# Mutating a minibinder against a Pirellula protein

The starting design is a 90-residue minibinder that rests its first two helices against the target, a gamma-butyrobetaine hydroxylase-like N-terminal domain-containing protein from Pirellula sp. SH-Sr6A.

Target sequence: MMHRPKSLKLSPRRSLEIEWDDGAVLDYPFRHLRDACPCATCKEKKRASDGKPANPLAILAPSETVPLSVAEVRPVGNYAYNIGFSDGHSSGLFTIEYLRQIGKPMPPP

Starting design: SLAVRIIKQLMREEIRLFKKIARDTMRELAALGNSPKMRAKAKAQILEIMKIFKMGFMMDLEEYLPNDPKARRKFMNKFMRELNKIVARA

The predicted pose of the binder on its target:
């Protein structure tokens, strides 16, 4: 049986919170979502970086000092969300099943 | 008729979103390298995304048209025809 989201909200902790229909509330820090994006661009970047040193131009540009945020969350029917990020990455498609799998427990009060 | 109106609206919205995601996929992979190999990877990703959209629209059709398999098939064929047009232009 597949669980479904009841509500999604942005938290003050720079995370997405999802309440699920079984009563679970899971936390999705924006960096976690960005790192977990299943798209081919993200897979290609990870594959390309595995055997080589960090980018020597990795001195942070001014825009890279701004915390990552979620710029948009668009439902695709009732089975996936397209999530766009403030770094310009907007092709990410997160199925409901995948979101349930990667959710983290809510941090303690 | 309400169910059909909802399905038509969902179909329009999902086609528009698929087109956006296809465009974003092409743009983002081209930025990693403007090569035939990267364009092929982008098209392969768009085809995988199309499978996800197909499954989701099937769930929508089953939810709103549970007792009309002929209508479900008709809407799915139209949906996939539109998505394939977008893939062909990608």
């Amino acid at each position: 049986m597949m669980h479904r989201p009841k509500s999604l909200k942005l938290s003050p902790r720079r995370s997405l919170e999802i309440e699920w229909d079984d009563g679970a509330v899971l936390d999705y820090p924006f960096r976690h979502l960005r790192d977990a994006c299943p798209c081919a661009t993200c897979k290609e970047k990870k594959r390309a970086s595995d055997g080589k040193p960090a980018n020597p131009l990795a001195i942070l540009a001014p825009s890279e000092t701004v915390p990552l945020s979620v710029a948009e969350v668009r439902p695709v029917g009732n089975y996936a969300y397209n999530i766009g990020f403030s770094d310009g990455h907007s092709s990410g498609l997160f199925t409901i099943e995948y979101l349930r799998q990667i959710g983290k427990p809510m941090p303690p009060p | 008729s309400l169910a059909v109106r909802i399905i038509k609206q969902l179909m329009r919205e999902e086609i528009r979103l698929f087109k956006k995601i296809a465009r974003d996929t092409m743009r983002e992979l081209a930025a990693l390298g403007n090569s035939p190999k990267m364009r092929a990877k982008a098209k392969a990703q768009i085809l995988e995304i199309m499978k996800i959209f197909k499954m989701g629209f099937m769930m929508d059709l089953e939810e709103y048209l549970p007792n009309d398999p002929k209508a479900r098939r008709k809407f799915m064929n139209k949906f996939m025809r539109e998505l394939n047009k977008i893939v062909a232009r990608a």

All structures and binding changes here are computed, not measured. Each round mutates the working design, the best binder so far. Residues belong to the binder unless labelled as the target's.

## Round 1: Met26→Lys

Met26, on helix 1, makes no steady target contact. Does the Lys variant bind worse than the starting design?

Prediction: No, it binds better and becomes the working design. Lys26 makes no steady contact either, and Lys37 now sits near the like-charged target Arg47, so the contacts do not explain the gain.

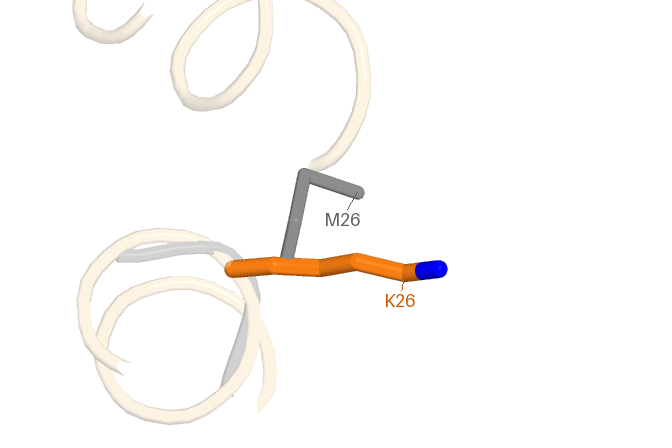
Met26→Lys, with the old side chain gray and the new orange; target residues, blue in close-ups, are too distant to appear. Throughout, dashed lines are the polar contacts of just the one model drawn; the text follows the consensus of the predictions, so the two can differ.

## Round 2: Arg89→Ser

Arg89, on helix 3, has no lasting target partner. Would Ser improve the binder?

Prediction: Probably not; binding looks unchanged, so Arg89 stays. Ser89 also lacks a partner, which likely explains the indifference.

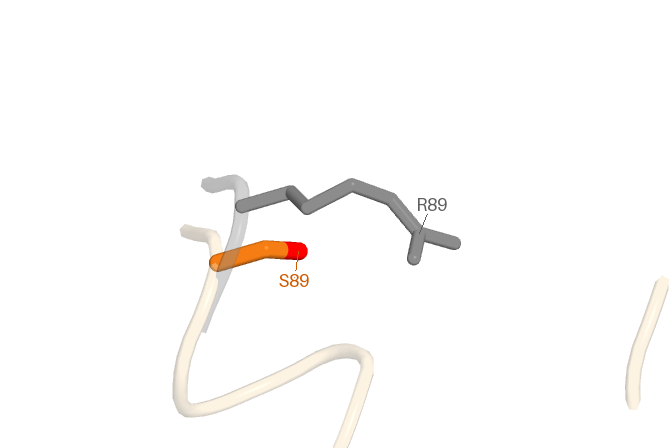
Arg89→Ser, with no target residue close enough to draw.

## Round 3: Ile21→Leu

Ile21, on helix 1, rests against target Asn82. Is binding preserved with Leu?

Prediction: Yes, essentially preserved, and Ile21 stays. Leu21 touches target Asn82 and Ser91, suggesting that either hydrophobic isomer fits.

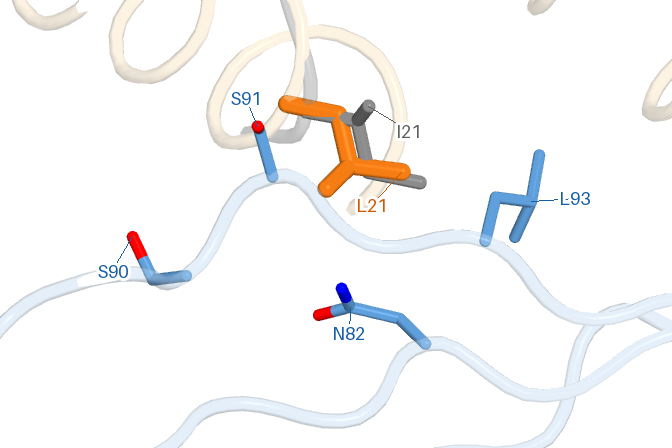
Ile21→Leu beside target Asn82, Ser91 and Leu93.

## Round 4: Asp24→Ser + Lys41→Ala

Asp24, on helix 1, hydrogen-bonds to target Ser90 and touches target Ser91. Lys41, on helix 2, forms a salt bridge with target Glu44, near target Arg47. Is this pair of mutations affinity-enhancing, affinity-reducing or neutral?

Prediction: Affinity-reducing, so neither is kept. Ser24 still bonds to target Ser90, but Ala41 loses the salt bridge, and Lys20, Arg27 and Glu28 lose hydrogen bonds. Either mutation could be responsible.

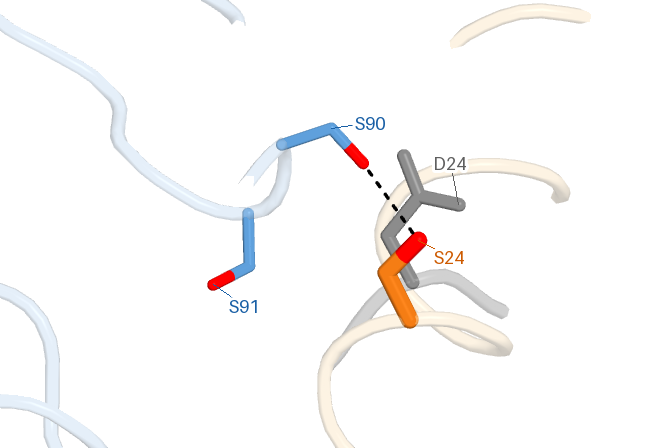
Asp24→Ser beside target Ser90 and Ser91.

## Round 5: Glu28→Leu + Met38→Ile

Glu28, on helix 1, touches target Thr41 and hydrogen-bonds to the target loop at His89, Ser90 and Ser91. Met38, on helix 2, leans on target Glu44. Is the double mutant a better binder?

Prediction: No, it is far poorer and is dropped. No reliable bound arrangement emerges. Leucine's side chain cannot hydrogen-bond, a plausible cause, but the two mutations are not separated.

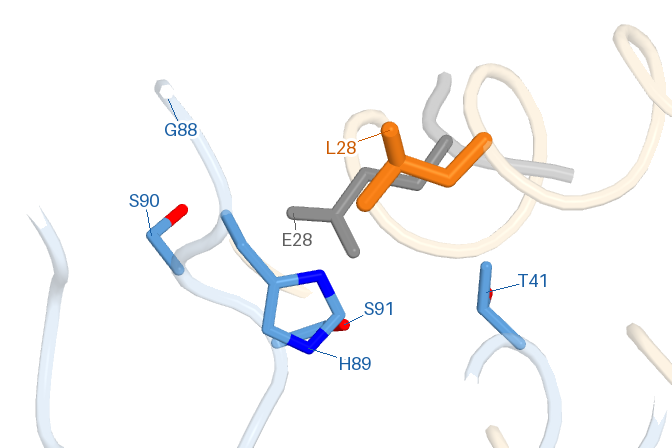
Glu28→Leu beside target Thr41, His89, Ser90 and Ser91.

## Round 6: Leu29→Tyr

Leu29, on helix 1, sits against a target helix at Ala40 and Thr41. Does the Tyr variant bind worse than the working design?

Prediction: No, they are comparable, and Leu29 stays. Tyr29 keeps both partners and reaches target Glu44, while Asp60 bonds to target Asn78. Contacts lost by Met38 and Gln45 may offset these gains.

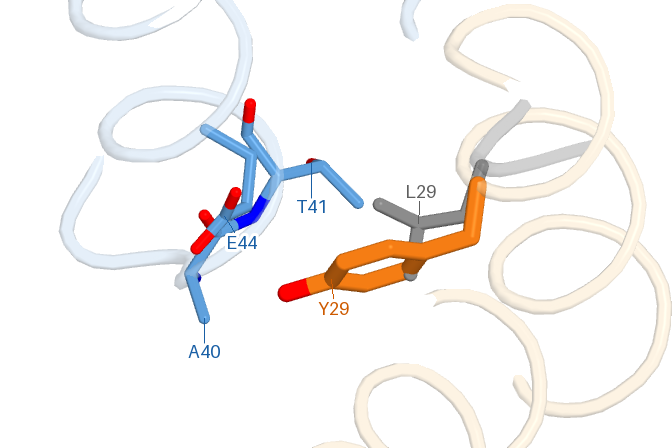
Leu29→Tyr beside target Ala40, Thr41 and Glu44.

## Round 7: Glu14→Asn

Glu14, on helix 1, only grazes target Val76 and Gly77. Would Asn make the binder better?

Prediction: Probably, yes, and it is carried forward. Asn14 merely brushes target Pro75. However, Lys20 trades target Glu72 and Asn82 for a hydrogen bond to target Ser90, and Ile21 reaches target Leu93, so the benefit may be indirect.

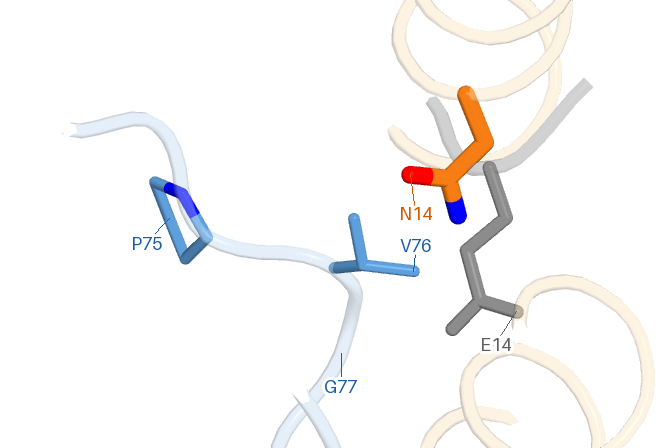
Glu14→Asn beside target Pro75, Val76 and Gly77.

## Round 8: Met38→Gln

Met38 lies against target Glu44. Is binding preserved with Gln?

Prediction: No, it is greatly reduced, so Met38 stays. Gln38 hardly reaches target Glu44, and Lys41 stops nestling against that residue. A polar amide probably replaces methionine's nonpolar surface poorly.

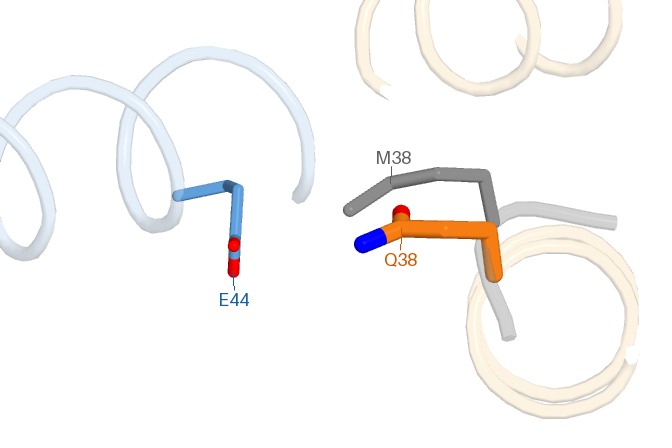
Met38→Gln beside target Glu44.

## Round 9: Ile52→Met

Ile52, on helix 2, nestles among target Tyr79, Leu93 and Thr95. Does Met enhance affinity, reduce it or leave it alone?

Prediction: It reduces affinity sharply and is dropped. Met52 keeps target Tyr79 and Leu93 but loses target Thr95, while Gln45 leaves target Cys39. The site may need isoleucine's compact, branched shape.

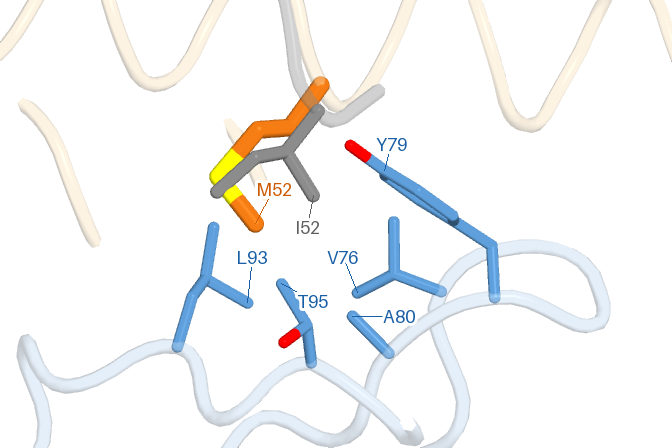
Ile52→Met beside target Tyr79, Leu93 and Thr95.

## Round 10: Leu29→Met

Leu29 touches target Ala40 and Thr41. Is the Met version a better binder than the working design?

Prediction: No, it is poorer and is set aside. Met29 keeps both partners, but neighbouring contacts shift: among other changes, Glu28 loses its hydrogen bond to target Thr41, and Lys20 swaps target Ser90 for target Glu72. The flexible side chain may seat helix 1 less favorably.

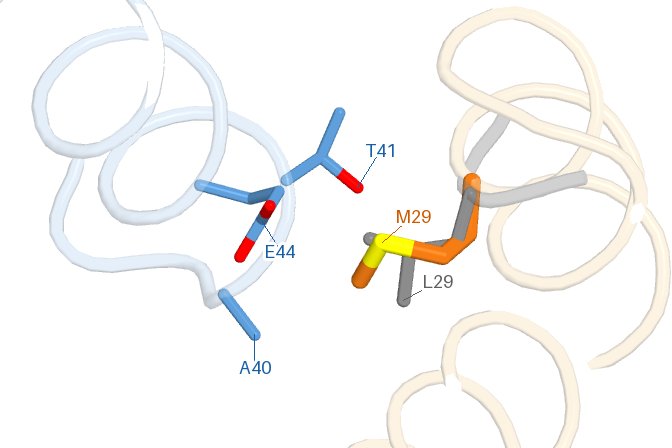
Leu29→Met beside target Ala40, Thr41 and Glu44.

## Round 11: Leu29→Val

Leu29 still meets target Ala40 and Thr41. Does the Val variant bind worse?

Prediction: Yes, far worse, so Leu29 remains. Val29 touches only target Thr41, and Lys20 and Glu28 lose the same hydrogen bonds as with Met. Valine is probably too short to cover this patch.

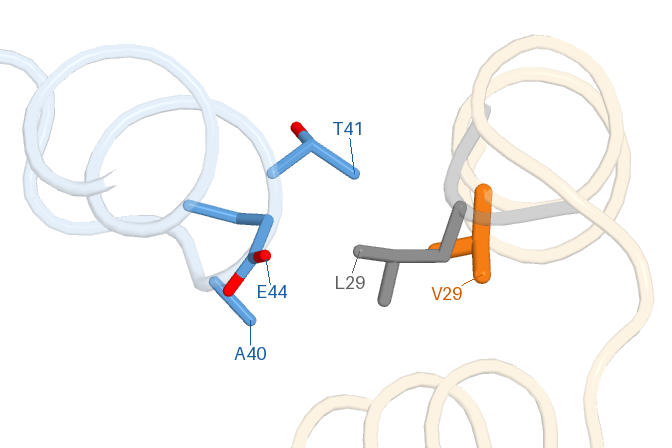
Leu29→Val beside target Ala40, Thr41 and Glu44.

## Round 12: Glu28→Lys

Glu28 now hydrogen-bonds to target Thr41, His89 and Ser91. Would Lys improve the binder?

Prediction: Probably not; it looks far worse and is discarded. The binder cannot be placed with confidence. Replacing a negative hydrogen-bond acceptor with a positive donor likely dismantles this network.

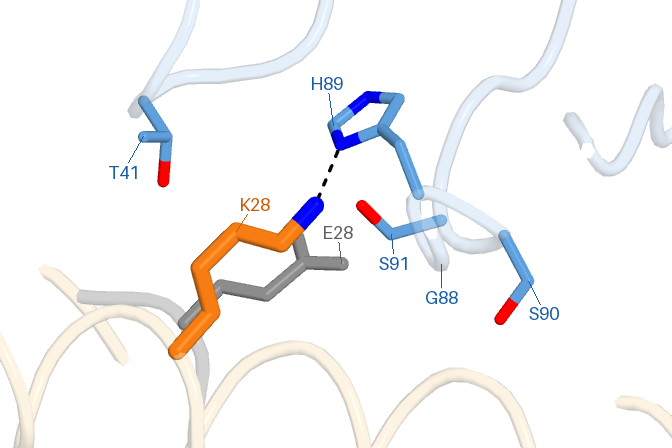
Glu28→Lys beside target Thr41, His89 and Ser91.

## Round 13: Leu17→Lys + Lys37→Arg

Leu17, on helix 1, lies across the target strand residues Arg74 and Asn82. Lys37, on helix 2, sits near target Arg47. Is binding preserved with both mutations?

Prediction: No, it falls steeply, and neither is kept. Lys17 moves to target Pro75 and Val76, Arg37 forms a salt bridge with target Glu44, and Ile21 leaves target Ser91 and Leu93. Lost packing may outweigh the new polar contacts, though neither mutation can be singled out.

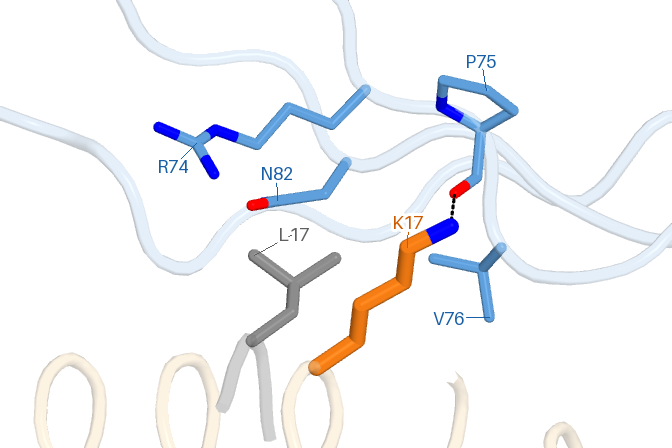
Leu17→Lys beside target Arg74, Pro75, Val76 and Asn82.

## Round 14: Ile49→Asp + Met55→Ile

On helix 2, Ile49 touches target Leu93, and Met55 touches target Tyr79. Is this pair of mutations affinity-enhancing, affinity-reducing or neutral?

Prediction: Affinity-enhancing, and both join the working design. Asp49 and Ile55 keep the same partners, leaving the gain unexplained. A charge beside leucine is usually unfavorable, and neither mutation is tested alone.

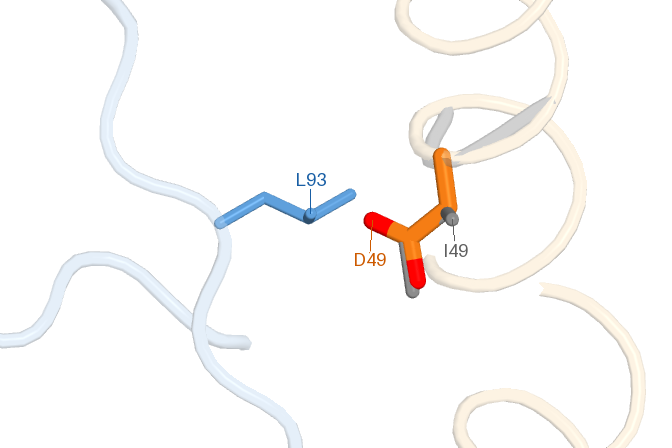
Ile49→Asp beside target Leu93.

## Round 15: Leu32→Tyr

Leu32, on helix 1, rests on target Glu44 and Lys45. Is the Tyr version the better binder?

Prediction: No, they are on par, so Leu32 stays. Tyr32 keeps both partners and adds target Ala48, while Lys41 nears target Arg47. That repulsion may cancel the extra contact.

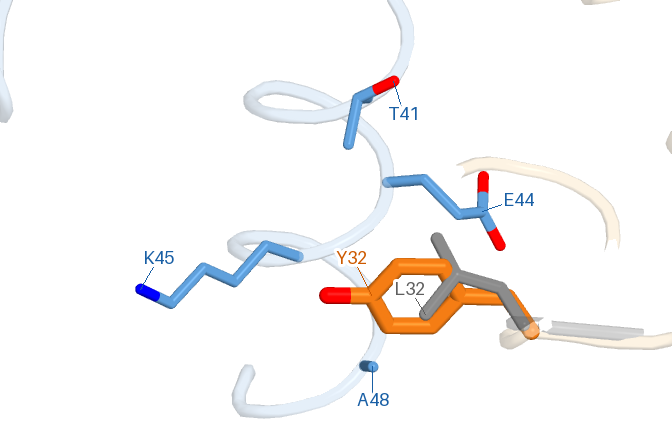
Leu32→Tyr beside target Glu44, Lys45 and Ala48.

## Round 16: Ile52→Leu

Ile52 contacts target Tyr79, Leu93 and Thr95. Does the Leu variant bind worse?

Prediction: Yes, worse, so Ile52 remains. Leu52 has the same partners, so contacts alone do not explain the loss. Like methionine, leucine lacks isoleucine's branch next to the backbone, which may matter for fit.

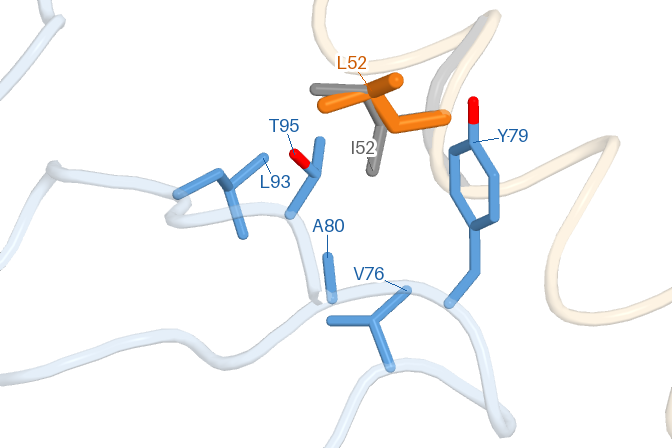
Ile52→Leu beside target Tyr79, Leu93 and Thr95.

## The resulting design

The best design carries Glu14→Asn + Met26→Lys + Ile49→Asp + Met55→Ile. It is predicted to bind far better than the start, with a confidently modelled interface.

Final sequence: SLAVRIIKQLMRENIRLFKKIARDTKRELAALGNSPKMRAKAKAQILEDMKIFKIGFMMDLEEYLPNDPKARRKFMNKFMRELNKIVARA

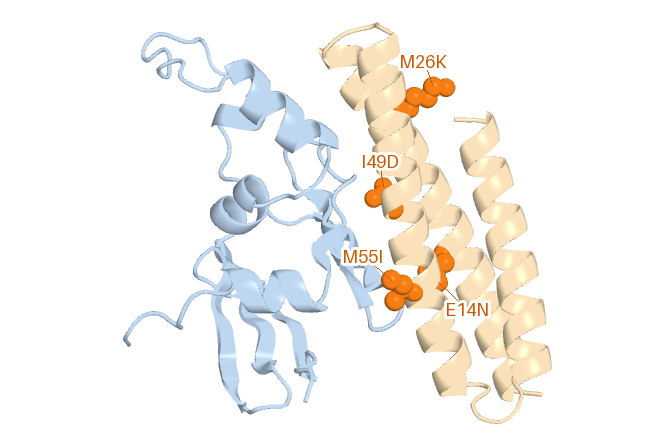
The final complex, with the target pale blue, the binder pale orange and the mutated side chains as orange spheres.

## What this target wants

The predictions favor a polar anchor flanked by nonpolar packing. The anchor is Glu28, hydrogen-bonded to target Thr41, His89 and Ser91, with Lys20 and Asp24 bonding to target Ser90 nearby.

Against the target helix, they favor Leu or Tyr at binder positions 29 and 32, and Met38 alongside the salt bridge from Lys41 to target Glu44. Against the target strands, they favor Ile52 in particular and accept Ile or Leu at position 21, while Leu17 and Phe53 add nonpolar contact. Asn14, Lys26 and the Asp49–Ile55 pair are also favored, for less evident reasons.

The predictions argue against Lys28, Met or Val at position 29, Gln38, and Met or Leu at position 52. They also disfavor Asp24→Ser + Lys41→Ala, Glu28→Leu + Met38→Ile and Leu17→Lys + Lys37→Arg, each judged only as a pair.